# Side-chain replacements in a minibinder for a MarR family regulator

The target was a DNA-binding MarR family transcriptional regulator from Desulfobacterales.

Target sequence: MELKDCIVFLLAKNSQAGYRFWGNYIADLEVTTVQAMLLILLGREEGQTSRQLGEQTQLDSATVSGIIDRLVGMKLVTRKRSPEDRRAILLFLTDLGRTKALDLDRRFEEAHQAFLADFSPEEQEVFRGFLKRLQDTHGAIR

Starting binder sequence: PPPEALRQILGYRRQLRPLINQLAAIEYEMLQLGPGAPGLDELRRRYAEVSVQYEPIARRLDAVIRADEAAQAQ

Predicted structure:
């Protein structure tokens, strides 16, 4: 087997390509891919913690909190104490943040379809299934 | 948008692009390392350093866009 045909090598190169593709697809909205992911997640369910966002993004809560600091500085996100648990800090979108999150969520769906456009819906489902089986067998995600 | 607003928007976007590229590269390293990995503290510090340059420009861009939208509502 040629090294260029090795699945591990192909996965690494396509991960880099996919990450760059999505960043370029949303470039005019002037946020990074992870910033976009956090805004989209908050737009779908406001009032989450950094730990909850970390679980969904495979980032630890310190990393998420540091990125949230940047979104607060950009006036897209605010922090509020939970009325039920004063130790919990809940994250909410500003009006500007909600507008940007809606635009990003729409772009996310469009970018996903564009990235996989050479595959039929059936091929995409099979491909997704193979990737999930690899993750279930070898993943450290848990 | 009027030609002046469009020129400002394009100028700010040109300034932001290299900073967004730097932030995105750091994010990719964070994702590759995963939660709890050694080296995340340094990546978080670098992310904050680039963000100091990024945030004021992003705010100016958002202000120009909001002002243009308000003018269209009249």
């Amino acid at each position: 087997m040629e090294l260029k045909d090795c699945i591990v090598f192909l996965l690494a190169k396509n991960s880099q390509a996919g990450y760059r593709f999505w960043g370029n697809y949303i470039a005019d909205l002037e946020v990074t891919t992870v910033q976009a992911m956090l805004l989209i997640l908050l737009g779908r369910e406001e009032g989450q913690t950094s730990r909850q966002l970390g679980e969904q993004t495979q980032l630890d809560s310190a990393t998420v909190s540091g990125i949230i600091d940047r979104l607060v500085g950009m006036k897209l996100v605010t922090r509020k104490r939970s009325p039920e648990d004063r130790r919990a800090i809940l994250l909410f979108l500003t009006d500007l943040g909600r507008t940007k999150a809606l635009d990003l969520d729409r772009r996310f769906e469009e970018a996903h379809q564009a990235f996989l456009a050479d595959f039929s819906p059936e091929e995409q489902e099979v491909f997704r299934g193979f990737l999930k089986r690899l993750q279930d067998t070898h993943g450290a995600i848990r | 948008p009027p030609p002046e607003a469009l020129r400002q928007i394009l100028g700010y976007r040109r300034q932001l692009r290299p900073l967004i590229n730097q932030l995105a590269a750091i994010e990719y390293e964070m994702l590759q390392l995963g939660p709890g990995a050694p080296g995340l503290d340094e990546l978080r510090r670098r992310y904050a350093e680039v963000s100091v340059q990024y945030e004021p420009i992003a705010r100016r861009l958002d202000a120009v866009i909001r002002a243009d939208e308000a003018a269209q509502a009249q």

All structures were computed, and every outcome reflects a predicted interface score rather than a measured affinity.

## 1. Position 55

Replacing E with S at binder position 55, in helix 2, was predicted to be harmless. The glutamate had lain against target R70 in a salt bridge, whereas serine only grazed it. The backbone hydrogen bond from binder A24 to target Y19 also disappeared. Neither contact seemed essential here, and the starting design remained the incumbent.

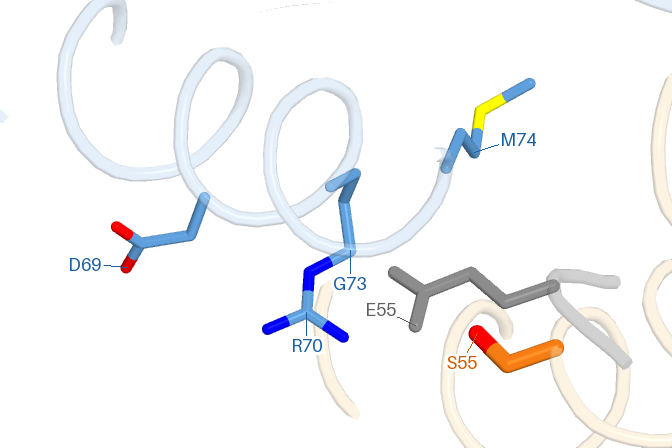
E to S at position 55, with the old side chain gray, the new one orange and target D69, R70, G73 and M74 blue. Only one of the repeated predictions is pictured each time, with dashes for its possible hydrogen bonds; the text counts only contacts that most of the models share.

## 2. Positions 40, 55 and 66

A variant combining L to K at position 40, E to Y at position 55 and R to L at position 66 was predicted to bind worse. K40 gained a salt bridge to target D60, but binder P35 and G36 lost their contacts with that residue. Y55 met target R70 without pairing charges, and L66 made no lasting contact. No single replacement in this helix 2 trio could be blamed.

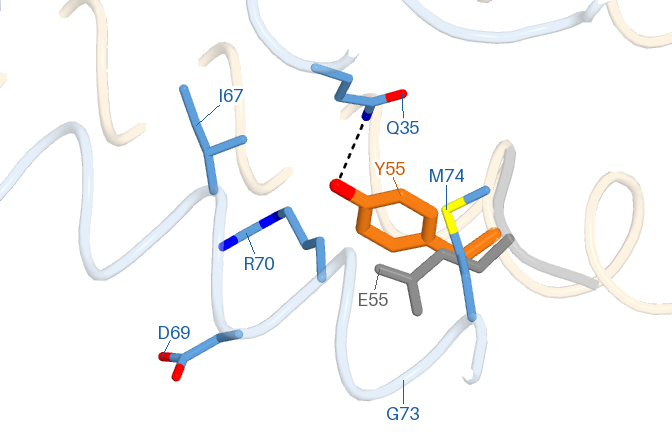
E to Y at position 55, near target I67, R70 and M74.

## 3. Position 59

R to T at position 59 left predicted binding about the same. The arginine's hydrogen bond from helix 2 to the backbone of target G73 vanished with nothing in its place, suggesting that it had contributed little. The incumbent stood.

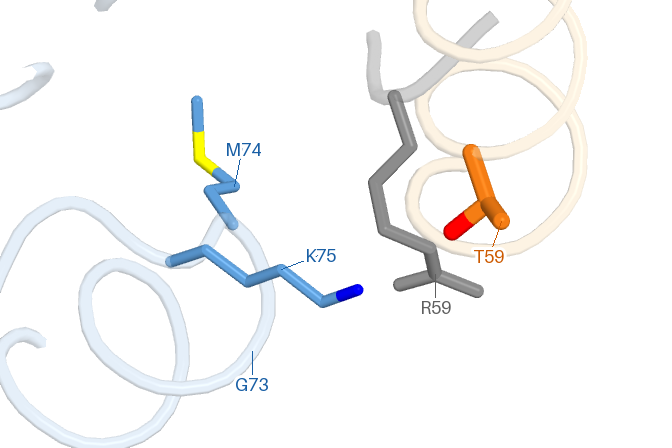
R to T at position 59, near target G73, M74 and K75.

## 4. Positions 13, 55 and 56

Together, R to K at position 13, E to D at position 55 and P to A at position 56 were computed to be favorable, and all were carried forward. In helix 1, K13 gave up the arginine's salt bridge to target E30 and hydrogen bond to the target D28 backbone. D55 preserved the bridge to target R70, while binder A24 and L31 gained packing against target T32 and V34, respectively. Position 56 had no persistent contact before or after. Removing its proline may have steadied helix 2, but no variant isolated that effect.

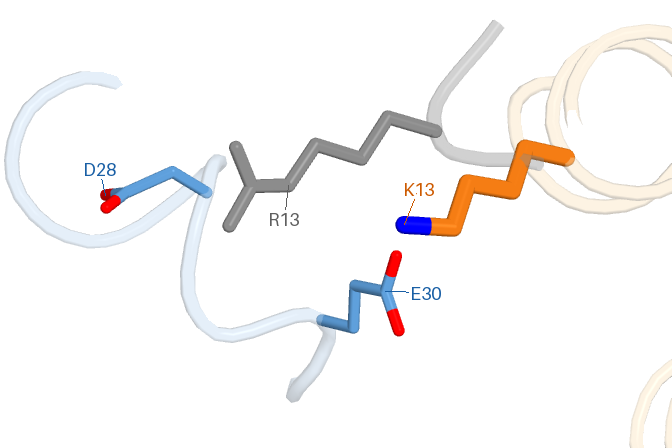
R to K at position 13, beside target D28 and E30.

## 5. Positions 13, 20 and 31

The next variant carried K to M at position 13, I to V at position 20 and L to F at position 31, and was far inferior by the score. Neither M13 nor V20 retained contact with target E30, and F31 kept target L59 but lost target V34. Poorer fit along helix 1 was a plausible cause, although the three effects could not be separated.

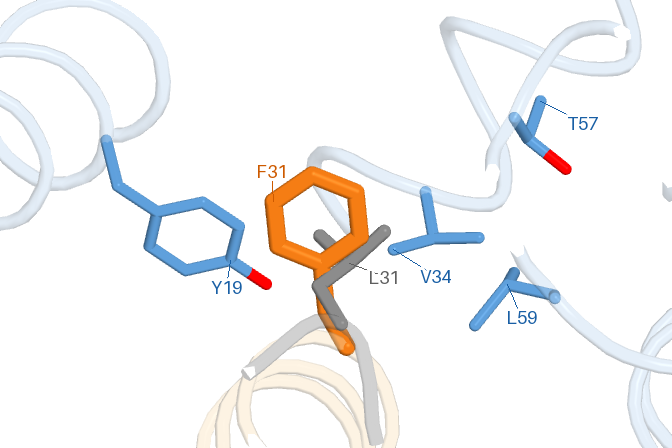
L to F at position 31, among target Y19, V34, T57 and L59.

## 6. Position 40

L to H at position 40 was predicted to be harmful. Both side chains merely brushed target D60 and T63, so their own contacts did not explain the result. The backbone of binder G36, however, lost its hydrogen bond to target D60, hinting at a disturbance of the nearby loop.

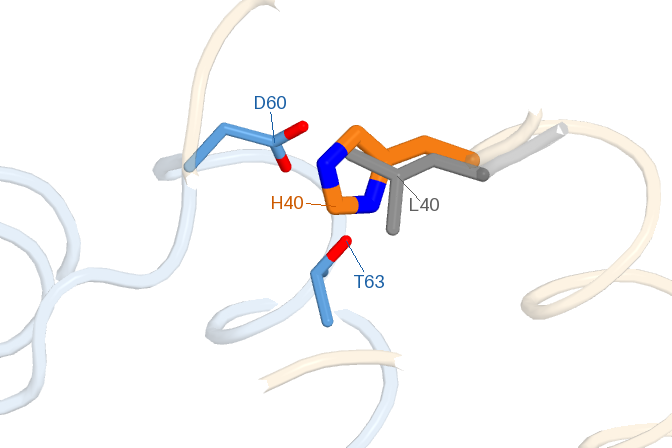
L to H at position 40, beside target D60 and T63.

## 7. Position 20

With I to R at position 20, the design was predicted to bind better and became the incumbent. Isoleucine had rested against target E30, and arginine extended this contact to target V31. Greater reach and a positive charge near the acidic E30 may both have helped, although no salt bridge was seen.

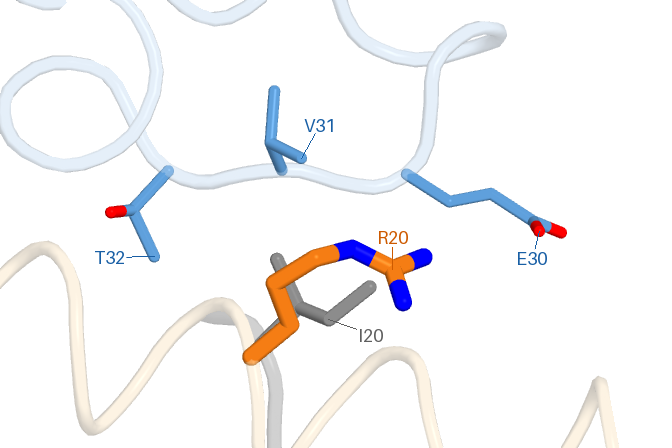
I to R at position 20, beside target E30, V31 and T32.

## 8. Position 20

R to N at position 20 was computed to be unfavorable. Close packing against target E30 and V31 dwindled to glancing contact with those residues and target T32. The short, neutral amide probably could not span the gap, and arginine was retained.

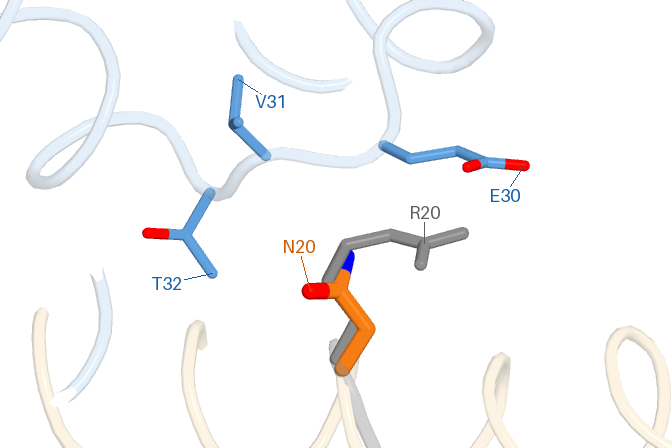
R to N at position 20, with target E30, V31 and T32.

## 9. Positions 28, 31 and 40

The combination of Y to F at position 28, L to I at position 31 and L to R at position 40 was predicted to be severely damaging. F28 still lay against target Q16 and Y19 but, lacking a hydroxyl, lost the hydrogen bonds to target S15 and the Q16 backbone. I31 exchanged target V34 for Y19. R40 formed a salt bridge with target D60, while binder P35 lost its packing on target Q58 and D60. As in variant 2, a new charge pair came with lost loop contacts, though the blame could not be apportioned.

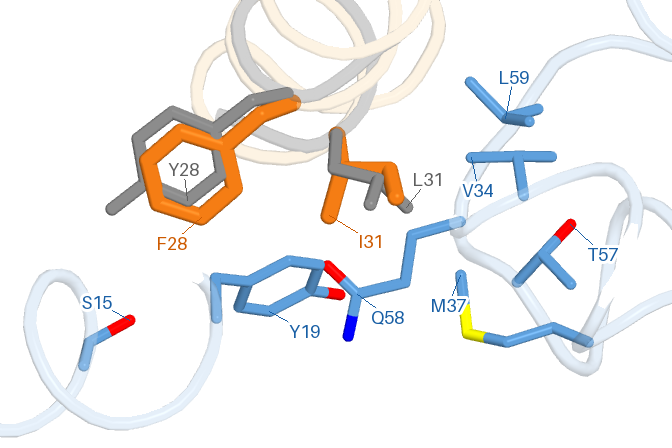
L to I at position 31 and Y to F at position 28, among target S15, Y19, V34 and L59.

## 10. Position 27

E to I at position 27, in helix 1, was far inferior by the score. Glutamate had nestled against target T32 and V34, hydrogen bonding to the former and to the backbone of the latter. An isoleucine side chain cannot form such bonds, a likely explanation, but the variant could not be placed reliably enough to describe its contacts.

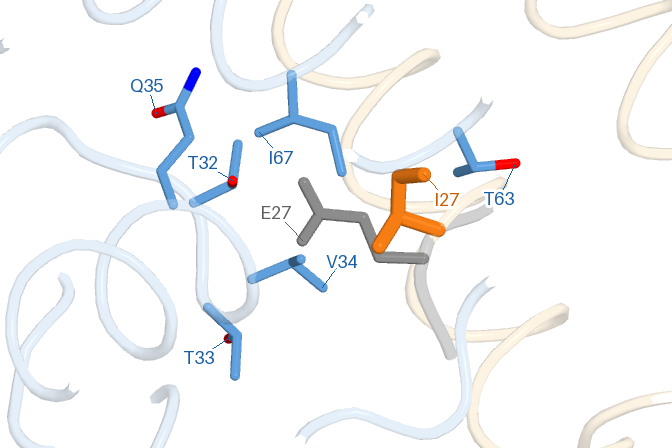
E to I at position 27, near target T32, V34, Q35 and I67.

## 11. Position 27

A variant with E to S at position 27 was predicted to bind much worse. Serine touched target V34 but reproduced none of the glutamate's hydrogen bonds, and binder L31 lost its own contact with V34. Polarity alone seemed insufficient without glutamate's length or charge.

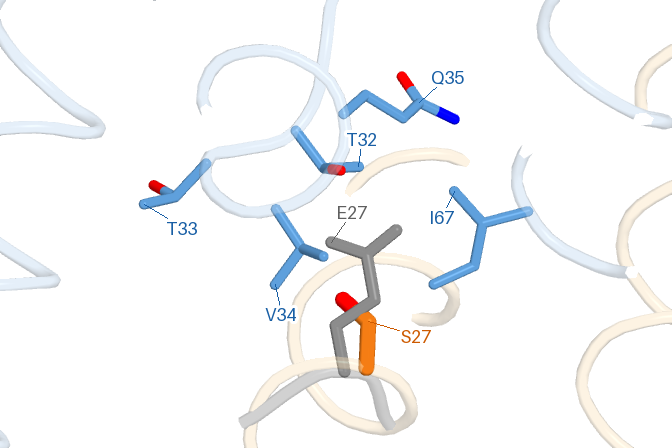
E to S at position 27, near target T32, V34 and Q35.

## 12. Position 54

Y to N at position 54 was predicted to be harmful. In the incumbent, this helix 2 tyrosine leaned on target R70, whereas asparagine found no stable partner. An aromatic ring offers arginine a broad surface, which the small amide presumably could not replace.

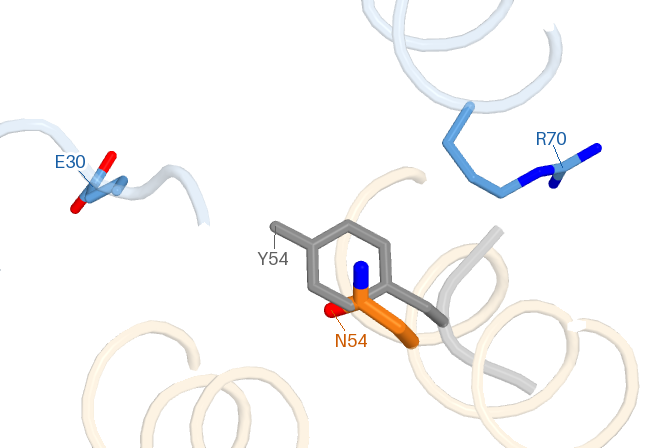
Y to N at position 54, with target E30 and R70.

## 13. Position 51

S to D at position 51 was predicted to be advantageous and was carried forward. Serine had scarcely reached target R70; aspartate packed against it and formed a salt bridge, joining binder D55 one helical turn away. This charge pairing probably drove the gain. Elsewhere, binder K13 settled against target E30, and binder E27 gained contact with target I67 while losing its hydrogen bond to the target V34 backbone.

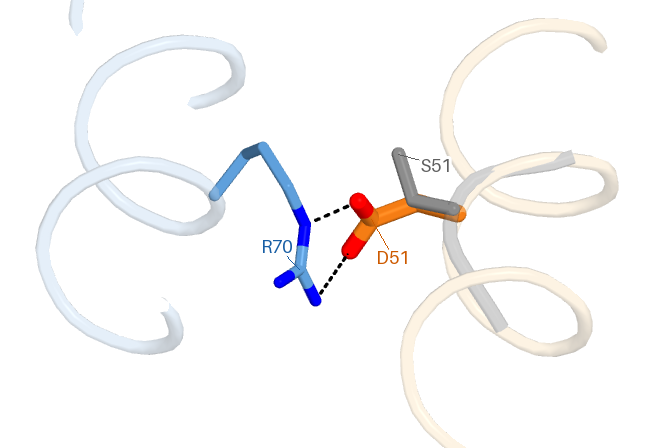
S to D at position 51, beside target R70.

## 14. Position 72

Q to R at position 72 was predicted to be tolerated, with no clear gain or loss. Neither residue engaged the target from this site near the end of helix 2, and the incumbent kept its glutamine.

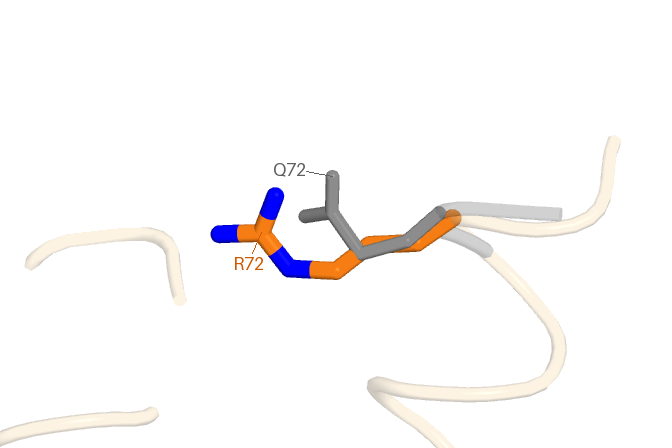
Q to R at position 72, with no target residue near enough to be drawn.

## 15. Position 44

Reversing a charge through R to E at position 44 was computed to be unfavorable. From helix 2, arginine had formed a salt bridge with target D60 and lain across target A62 and T63. Glutamate kept only the hydrogen bond to T63, and its negative charge was probably unwelcome near D60.

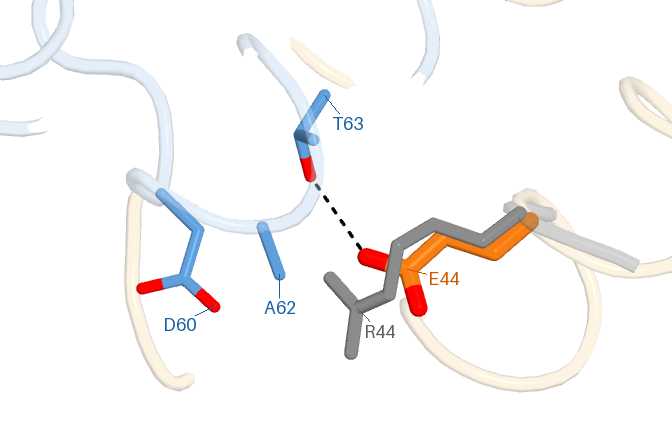
R to E at position 44, near target D60, A62 and T63.

## 16. Position 24

The variant bearing A to W at position 24 was inferior by the score. Tryptophan spread over target Y19, T32, T33 and V34, but the alanine's backbone hydrogen bond to Y19 was lost. One turn along helix 1, binder Y28 lost its hold on target S15 and Q16. The added bulk apparently displaced more useful contacts than it supplied.

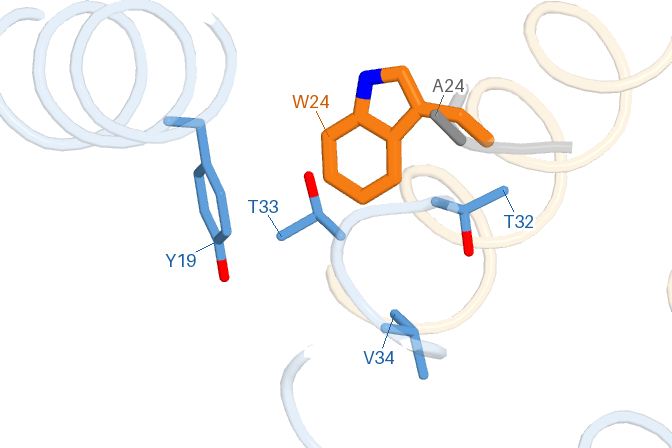
A to W at position 24, among target Y19, T32, T33 and V34.

## 17. Position 20

R to Q at position 20 gave a design predicted to bind worse. Glutamine still lay against target E30 and V31, and binder E27 even gained a hydrogen bond to target Q35, so the contacts did not explain the decline. A preference for positive charge near E30 would fit arginine's advantage over isoleucine, asparagine and glutamine alike.

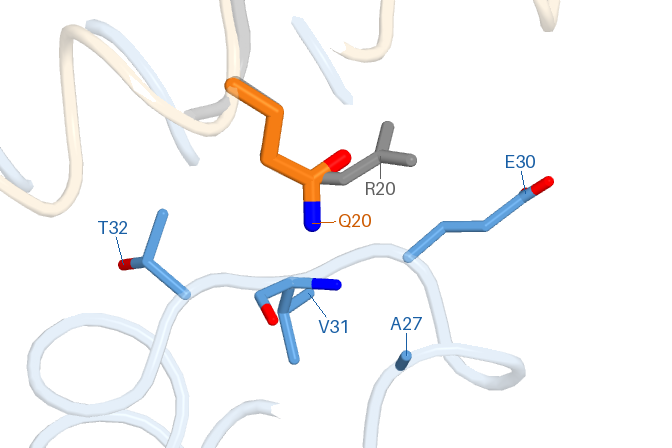
R to Q at position 20, with target A27, E30, V31 and T32.

## The resulting design

The best design was variant 13, predicted to bind far better than the start. It carried R to K at position 13, I to R at position 20, S to D at position 51, E to D at position 55 and P to A at position 56.

Final binder sequence: PPPEALRQILGYKRQLRPLRNQLAAIEYEMLQLGPGAPGLDELRRRYAEVDVQYDAIARRLDAVIRADEAAQAQ

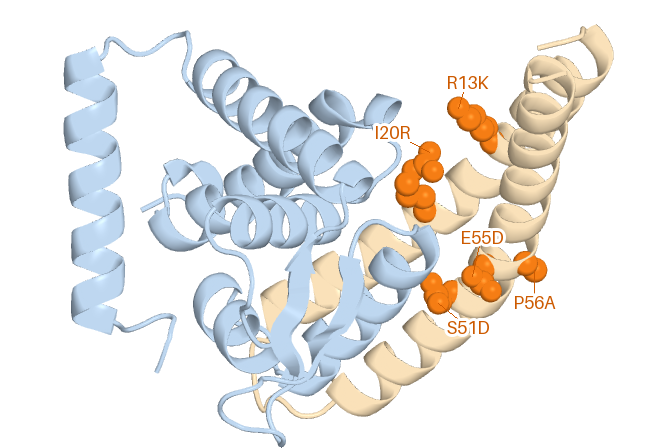
The final complex, with the target pale blue, the binder pale orange and side chains that differ from the start as orange spheres.

## What the target wanted from a binder

The predictions favored complementary charges around a closely fitted center. Binder R20 suited the loop bearing target E30, and binder R44 paired with target D60. Target R70 was best served by an acidic residue at binder position 51 and an aromatic ring at 54. At the center, the predictions strongly favored binder E27 against target T32 and V34, and preferred small A24 to tryptophan. Binder Y28, with its hydroxyl, and aliphatic L31 also appeared worth keeping, although they were replaced only in combinations.

The predictions disfavored neutral side chains at binder position 20, bulk at 24, short or nonpolar substitutes at 27 and negative charge at 44. Every variant that replaced L40 fared worse and lost contacts from the binder's P35–G36 loop, which argued for leaving that region undisturbed. Positions 59 and 72 tolerated their replacements but gained nothing from them.